Student: How does a minibinder cover a patch of greasy side chains while accommodating the acidic residues around it? That is the problem at this largely helical site on a DUF2150 family protein from Haloferacaceae.

The target sequence: MTDSSLPIDTDSDSDGDRPEKSLRKLTELMMRGSGFREEKEVEVFGGAVTLVFKPIPDRDYIPMMVALEEHLGIEADDAMGDIEEALADAETTAEVDLSVFDTDFIDLMYEMVRLGIDGEAMGGDEEMVDELLENAVGGYVLEWAFEVMELTGNLMDAKRFRGGRNRE

The starting binder, 80 residues long: SKELIESIMKILAKFFKRGKFFNKRMEKIGFKIFIIAAILLYKNNPEIKKKIKELIKQFNDYEKLAEITEKILEIVEENS

In silico complex, binder last:
């Protein structure tokens, strides 16, 4: 007869193989993602500088992405297989709103950069970043906003941490 | 302005060429922005707008966004 005290064998084996229940460990693992930084050398009006990007925390990023999607009239993720519908929607948007690239769009891009540039890592502080953005010209902020969105979005996919230096 | 619109298109085409938009949501957003920009840029030129629409329909595959957007930019540069 198999031992009727199954909980003893099952509990012992299962408990021995399970990762520890630990809020401290969860926090440490989460900080690996939120502490990630990406450096990018850029040229700004002929001068070379290294930017340091950081991911935007979910509490800020998710509402900003929702606002961007609503501004652009995007309803769902199923448009990948329907290019003709995306084209028709884009035509409708452009005809109804000739200024879709308006202040609201630009403000979202600027907020992405404000939250996604690590001013302290660049030898400054938040006030210096705010002043940079207040006076920015030349369209650089738009490109930097997409760099921030790329970094943040890749971390949400989590593939960077598993696919980077293969752990096996 | 025309310059802003062209900058947006160039930025997005660069990102599609890098393949960094692995998330389908980001690809959808980026492509929508690119197409809106293209339509606005050529709102008053139906021949160029028709070329762009026909090019988009030929690929019918989001995995070819880098090629689609690069070819559209070639049209933009030829008609600048």
């Amino acid at each position: 007869m198999t031992d009727s005290s199954l909980p003893i064998d099952t509990d012992s084996d299962s408990d021995g193989d399970r990762p520890e229940k630990s809020l401290r460990k969860l926090t440490e693992l989460m900080m690996r993602g939120s502490g990630f930084r990406e450096e990018k050398e850029v040229e700004v009006f002929g001068g070379a500088v290294t930017l340091v990007f950081k991911p935007i925390p979910d509490r800020d990023y998710i509402p900003m992405m929702v606002a961007l999607e609503e501004h652009l009239g995007i309803e769902a993720d199923d448009a990948m297989g329907d290019i003709e519908e995306a084209l028709a929607d884009a035509e409708t948007t452009a005809e109804v709103d000739l200024s879709v690239f308006d202040t609201d769009f630009i403000d979202l891009m600027y907020e992405m950069v404000r939250l996604g540039i690590d001013g302290e890592a660049m030898g400054g502080d938040e006030e210096m970043v705010d002043e940079l953005l207040e006076n920015a010209v030349g369209g650089y902020v738009l490109e930097w906003a997409f760099e921030v969105m790329e970094l943040t979005g890749n971390l949400m996919d989590a593939k960077r941490f598993r696919g980077g230096r293969n752990r096996e | 302005s025309k310059e802003l619109i062209e900058s947006i298109m160039k930025i997005l085409a660069k990102f599609f060429k890098r393949g960094k938009f692995f998330n389908k949501r980001m690809e959808k957003i980026g492509f929508k922005i690119f197409i809106i920009a293209a339509i606005l840029l050529y709102k008053n030129n139906p021949e160029i707008k028709k070329k762009i629409k026909e090019l988009i329909k030929q690929f019918n595959d989001y995995e070819k966004l880098a090629e689609i957007t690069e070819k559209i930019l070639e049209i933009v540069e030829e008609n600048s």

Tutor: Every structure and outcome here is a model's prediction, not a measurement. Each variant is made from, and compared with, the best design so far, called the template.

Student: In the binder's first helix, I8 touches target F101, and F15 touches target F146, E147 and E150. Loop residue K20 grazes target E150. Would I8→E/F15→L/K20→V help or hurt?

Tutor: It is predicted to hurt badly, leaving no reliable bound arrangement. A carboxylate beside target F101 is a plausible cause, though the three changes cannot be separated.

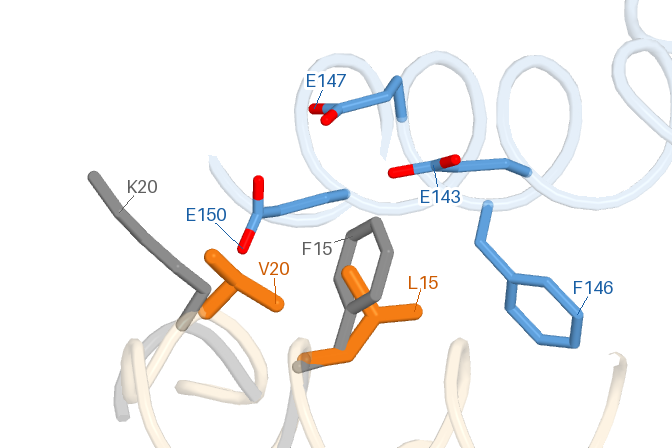
F15→L and K20→V overlaid on the template's pose near target E143, F146, E147 and E150, with old side chains gray, new ones orange and target residues blue. These views use one predicted model apiece and draw its polar contacts as dashes; only those that persist from model to model count as bonds in the text.

Student: Binder R18 forms salt bridges with target E147 and E150 but sits near the target's positive K40. Any penalty from R18→Y?

Tutor: None predicted, and no bonus, so the template stays. Tyrosine finds no lasting contact, but binder K20 now pairs with target E147, which may compensate.

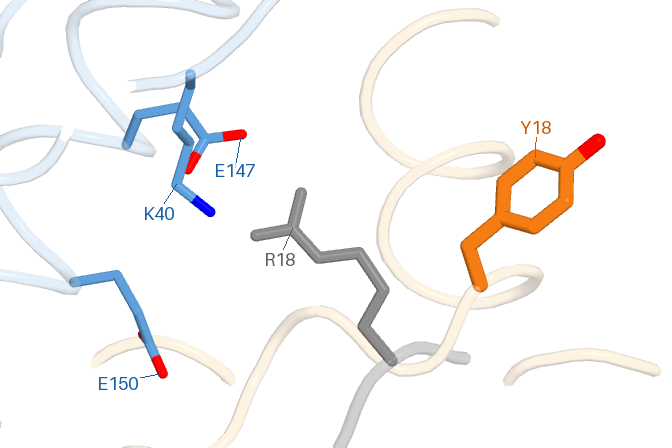
R18→Y beside target K40, E147 and E150.

Student: Binder K14 pairs with target E143. In helix 2, K28 brushes the target loop around D78, while K32 hydrogen-bonds to the backbone of target L72 and G73. Does K14→D/K28→A/K32→P hurt binding?

Tutor: Yes, predicted binding weakens. D14 loses the salt bridge, A28 makes only glancing contact, and P32 lies against target I74, A79 and I83 without those hydrogen bonds. Lost polar contacts and proline's strain on a helix could both contribute.

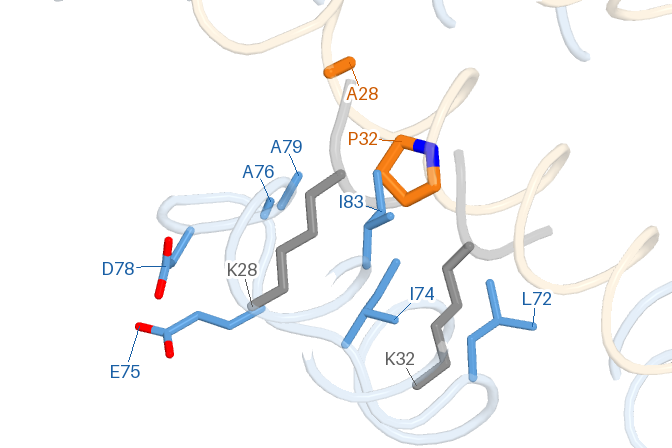
K32→P and K28→A near target L72, I74, A76, A79 and I83.

Student: M26, in binder helix 2, rests on target M149. Does M26→I sacrifice binding strength?

Tutor: No, predicted strength improves, and this becomes the template. Isoleucine keeps target M149 and adds M65 and F146. Its branched, less flexible side chain probably fits this hydrophobic patch more snugly.

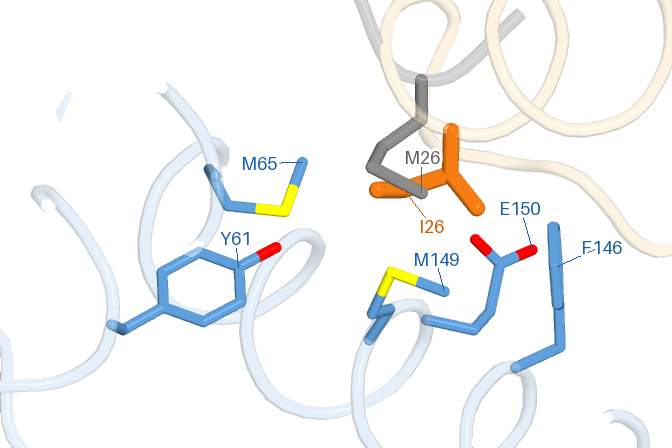
M26→I among target Y61, M65, F146, M149 and E150.

Student: Binder S7 skims target G139, loop residue F22 touches target N154, and I39 in helix 2 contacts target L87, A90, E91 and A94. How does S7→N/F22→K/I39→L change binding?

Tutor: It leaves modelled binding as is and is not kept. Binder K22 and N23 gain backbone hydrogen bonds to target E150, and binder K20 pairs with E147. N7 has no stable partner, and L39 retains only target A90 and E91, so gains and losses may cancel.

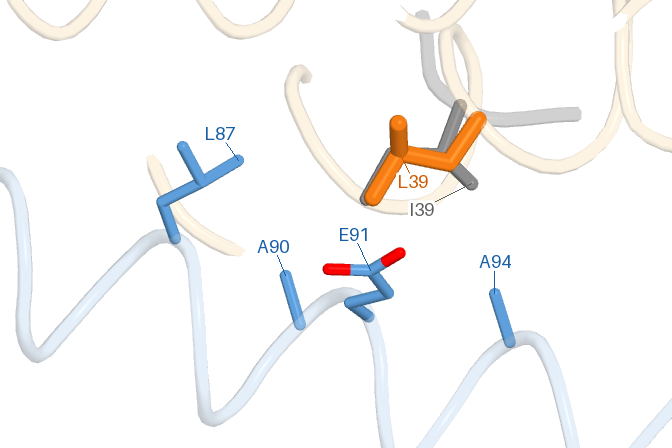
I39→L beside target L87, A90, E91 and A94.

Student: Binder loop residue N23 hydrogen-bonds to target D157, L40 in helix 2 meets target L98 and F101, and L65 in helix 4 grazes target I83. How would you classify N23→I/L40→Q/L65→F?

Tutor: As strongly affinity-reducing in the prediction, with no dependable placement. It puts a greasy group at a polar contact and an amide at a greasy one, and either mismatch could matter.

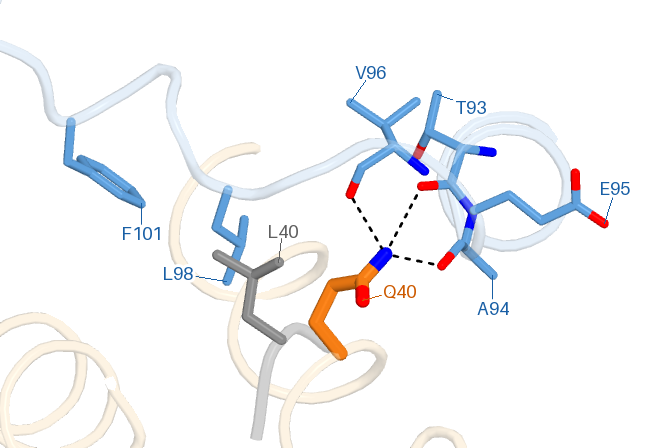
L40→Q near target A94, V96, L98 and F101.

Student: Along binder helix 2, I29 touches target L68, E69 and I74; F31 touches target I83 and A86; and I33 touches target L72, F101, F105 and F146. Would I29→T/F31→W/I33→R help or hurt?

Tutor: Hurt, severely, with no convincing complex predicted. Arginine's charge among three target phenylalanines looks especially costly, although that change is not isolated.

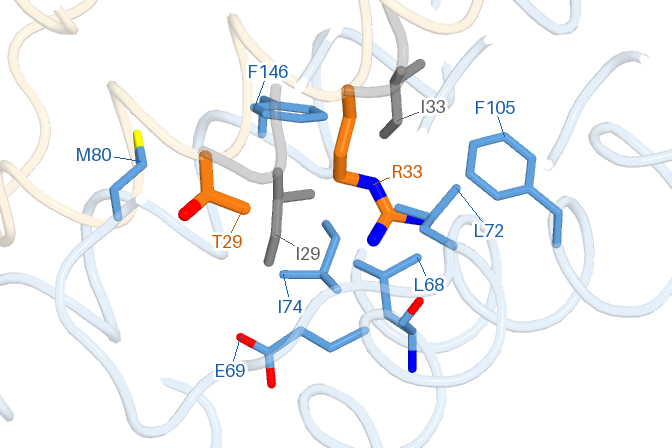
I33→R and I29→T overlaid on the template's pose near target L68, L72, I74, F105 and F146.

Student: Back to binder S7, at the edge of target G139. Any penalty from S7→N alone?

Tutor: Neither penalty nor bonus is predicted, so serine stays. Asparagine makes no persistent contact, suggesting that this position contributes little.

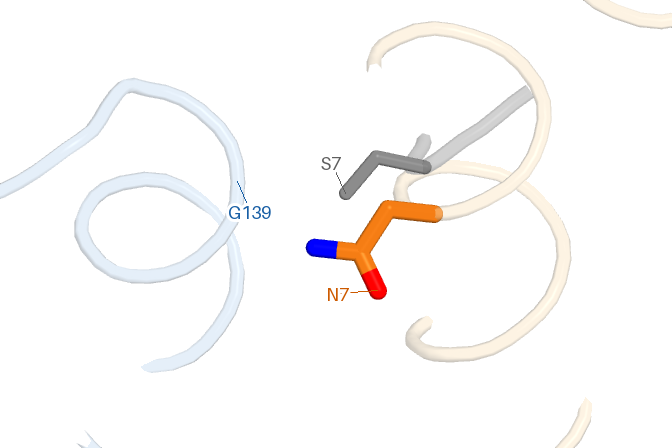
S7→N near target G139.

Student: Binder K24 has no regular partner, I29 sits against target L68, E69 and I74, and K32 bonds to the backbone of target L72 and G73. Does K24→Y/I29→N/K32→L hurt binding?

Tutor: Yes, predicted binding falls sharply, and the binder's position becomes uncertain. Making position 29 polar and removing lysine's hydrogen-bonding group are both possible reasons.

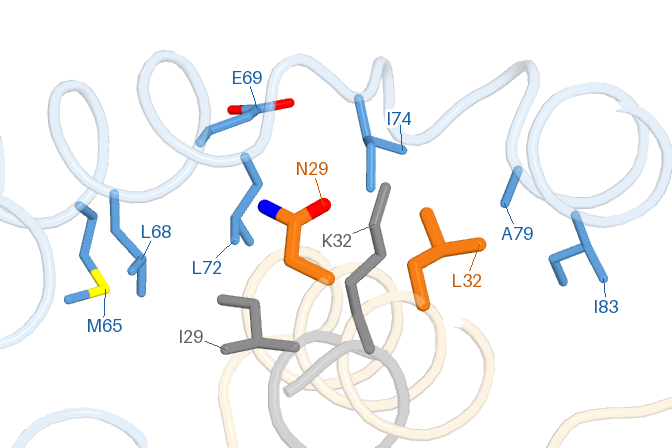
K32→L and I29→N near target L68, E69, L72 and I74.

Student: In binder helix 1, I5 brushes target F101, while K14 and R18 pair with target E143 and E147 respectively. Does I5→A/K14→I/R18→M sacrifice strength?

Tutor: Yes, a great deal of predicted strength, and no trustworthy pose emerges. Losing R18 alone is tolerated, so suspicion falls on losing K14, removing both charges together, or shrinking I5.

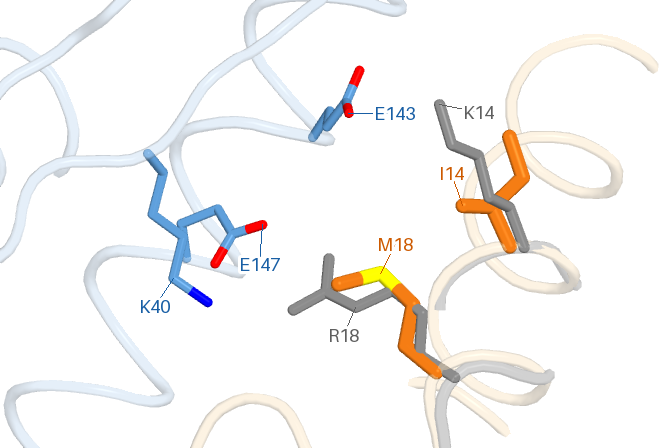
R18→M and K14→I overlaid on the template's pose near target K40, E143 and E147.

Student: Binder loop residue Y62 lies against target M80, D82 and I83 and hydrogen-bonds to the backbone of G81. What does Y62→H do?

Tutor: It erodes predicted binding. Histidine only grazes target M80 and I83, and binder N60 loses its hydrogen bond to target D82. The smaller ring probably cannot match tyrosine's reach into this target loop.

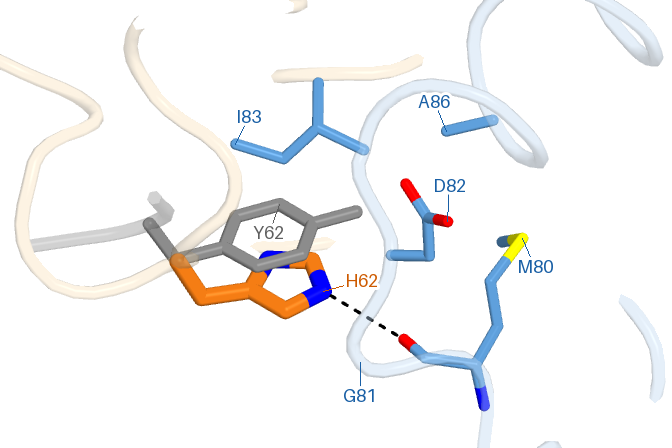
Y62→H beside target M80, G81, D82 and I83.

Student: Binder I26 contacts target M65, F146 and M149, A37 touches target F101, and K43 skims target L98. Is I26→V/A37→F/K43→A affinity-enhancing, affinity-reducing or neutral?

Tutor: Affinity-reducing, as modelled. V26 no longer reaches target M65, and A43 has no steady partner. F37 still touches target F101, but binder I8 loses that contact. Shorter reach at 26 or crowding at 37 could explain it.

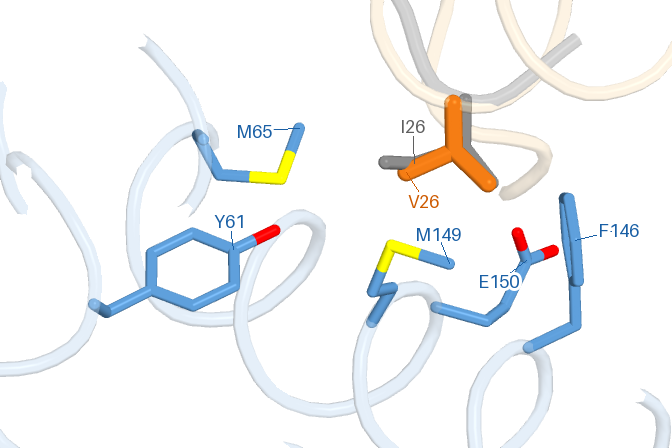
I26→V among target Y61, M65, F146 and M149.

Student: Binder I39 spans target L87, A90, E91 and A94, L40 meets target L98 and F101, and I56 in helix 3 touches target I83, E84 and L87. Would I39→L/L40→I/I56→V help or hurt?

Tutor: Neither, really, in the prediction, so the template stands. L39 gives up target L87 and A94, I40 picks up A94, and V56 keeps target I83 and L87. Similar hydrophobic side chains seem able to share this surface in different ways.

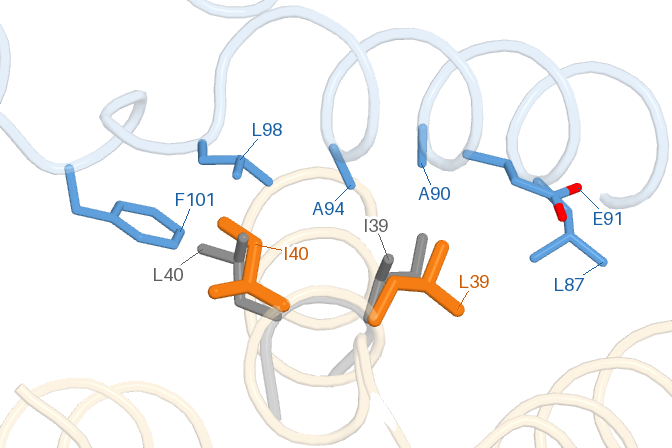
I39→L and L40→I near target L87, A90, E91, A94, L98 and F101.

Student: Binder F15 rests on target F146 and E147, and F22 on target N154. R25, in helix 2, touches target M65 and pairs with E69. Any penalty from F15→R/F22→K/R25→Y?

Tutor: None; it is a predicted bonus, and this becomes the template. R15 keeps target F146 and forms a salt bridge with E147, which binder R18 releases. Y25 keeps target M65 and hydrogen-bonds to E69. Binder K22 and N23 make backbone hydrogen bonds to target E150, N23 also bonds to N154, and binder K20 pairs with E147.

Arginine plausibly suits position 15 because its stem can lie on a ring while its tip meets an acid. No single change earns the credit, though, and F22→K also appears in a neutral variant with similar loop contacts.

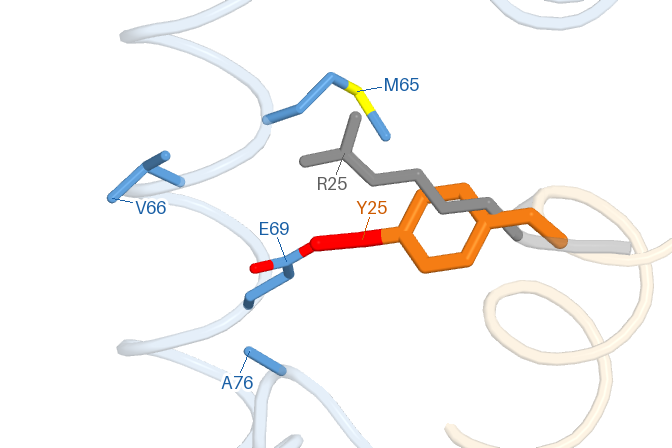
R25→Y near target M65, V66, E69 and A76.

Student: Binder I8 touches target F101 and L142, N23 bonds to target E150, N154 and D157, and I68 in helix 4 grazes target I83. Does I8→M/N23→F/I68→V hurt binding?

Tutor: Yes, it is expected to. M8 adds target F105, but F23 merely brushes target F161, V68 has no stable contact, and binder K20 and K22 lose their polar links. Disrupting that loop network probably outweighs the extra packing.

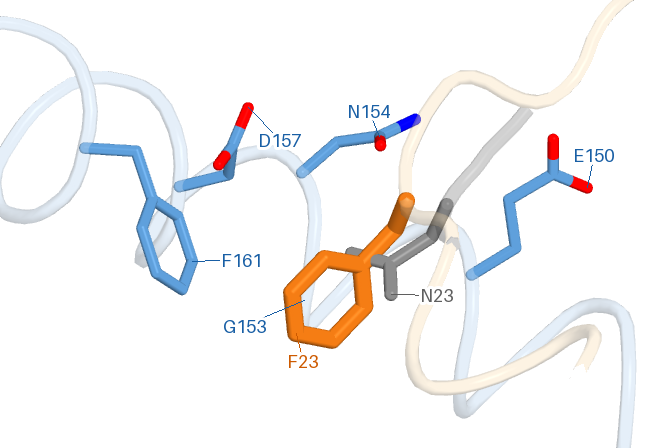
N23→F near target E150, N154, D157 and F161.

Student: Which design is best overall?

Tutor: The one carrying M26→I and F15→R/F22→K/R25→Y. It is predicted to bind far better than the start, with a confidently modelled interface.

Its sequence: SKELIESIMKILAKRFKRGKFKNKYIEKIGFKIFIIAAILLYKNNPEIKKKIKELIKQFNDYEKLAEITEKILEIVEENS

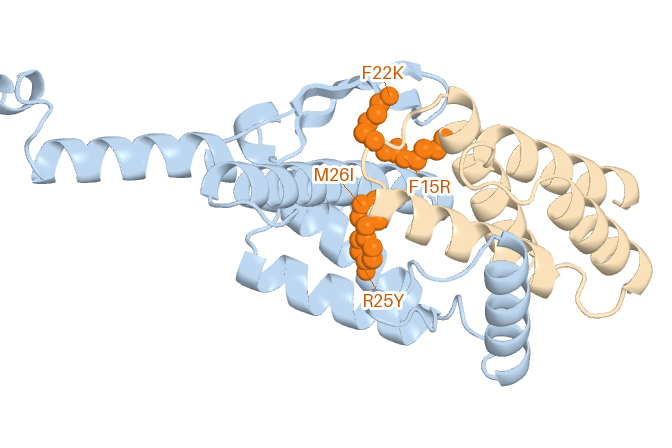
The final complex, with the target pale blue, the binder pale orange and side chains that differ from the start as orange spheres.

Student: So what does this target want from a binder?

Tutor: The predictions favor a hydrophobic center, with binder I8, I33, I36 and L40 around target F101, and I26 against target F146 and M149. At the acidic rim, they favor R15 and K20 near target E147, Y25 at target E69, and a loop whose N23 hydrogen-bonds to target E150, N154 and D157. Binder Y62 supplies both a ring and hydrogen bonding at the target's G81 and D82.

The clearest evidence is for isoleucine over methionine at 26 and tyrosine over histidine at 62, since those changes come alone. Positions 7 and 18 show some latitude, as do 39, 40 and 56 for similar hydrophobic residues. The combined changes suggest, less firmly, avoiding charged or polar groups at 8, 29, 33 and 40, proline in helix 2, greasy replacements for N23, and loss of the lysines at 14 and 32.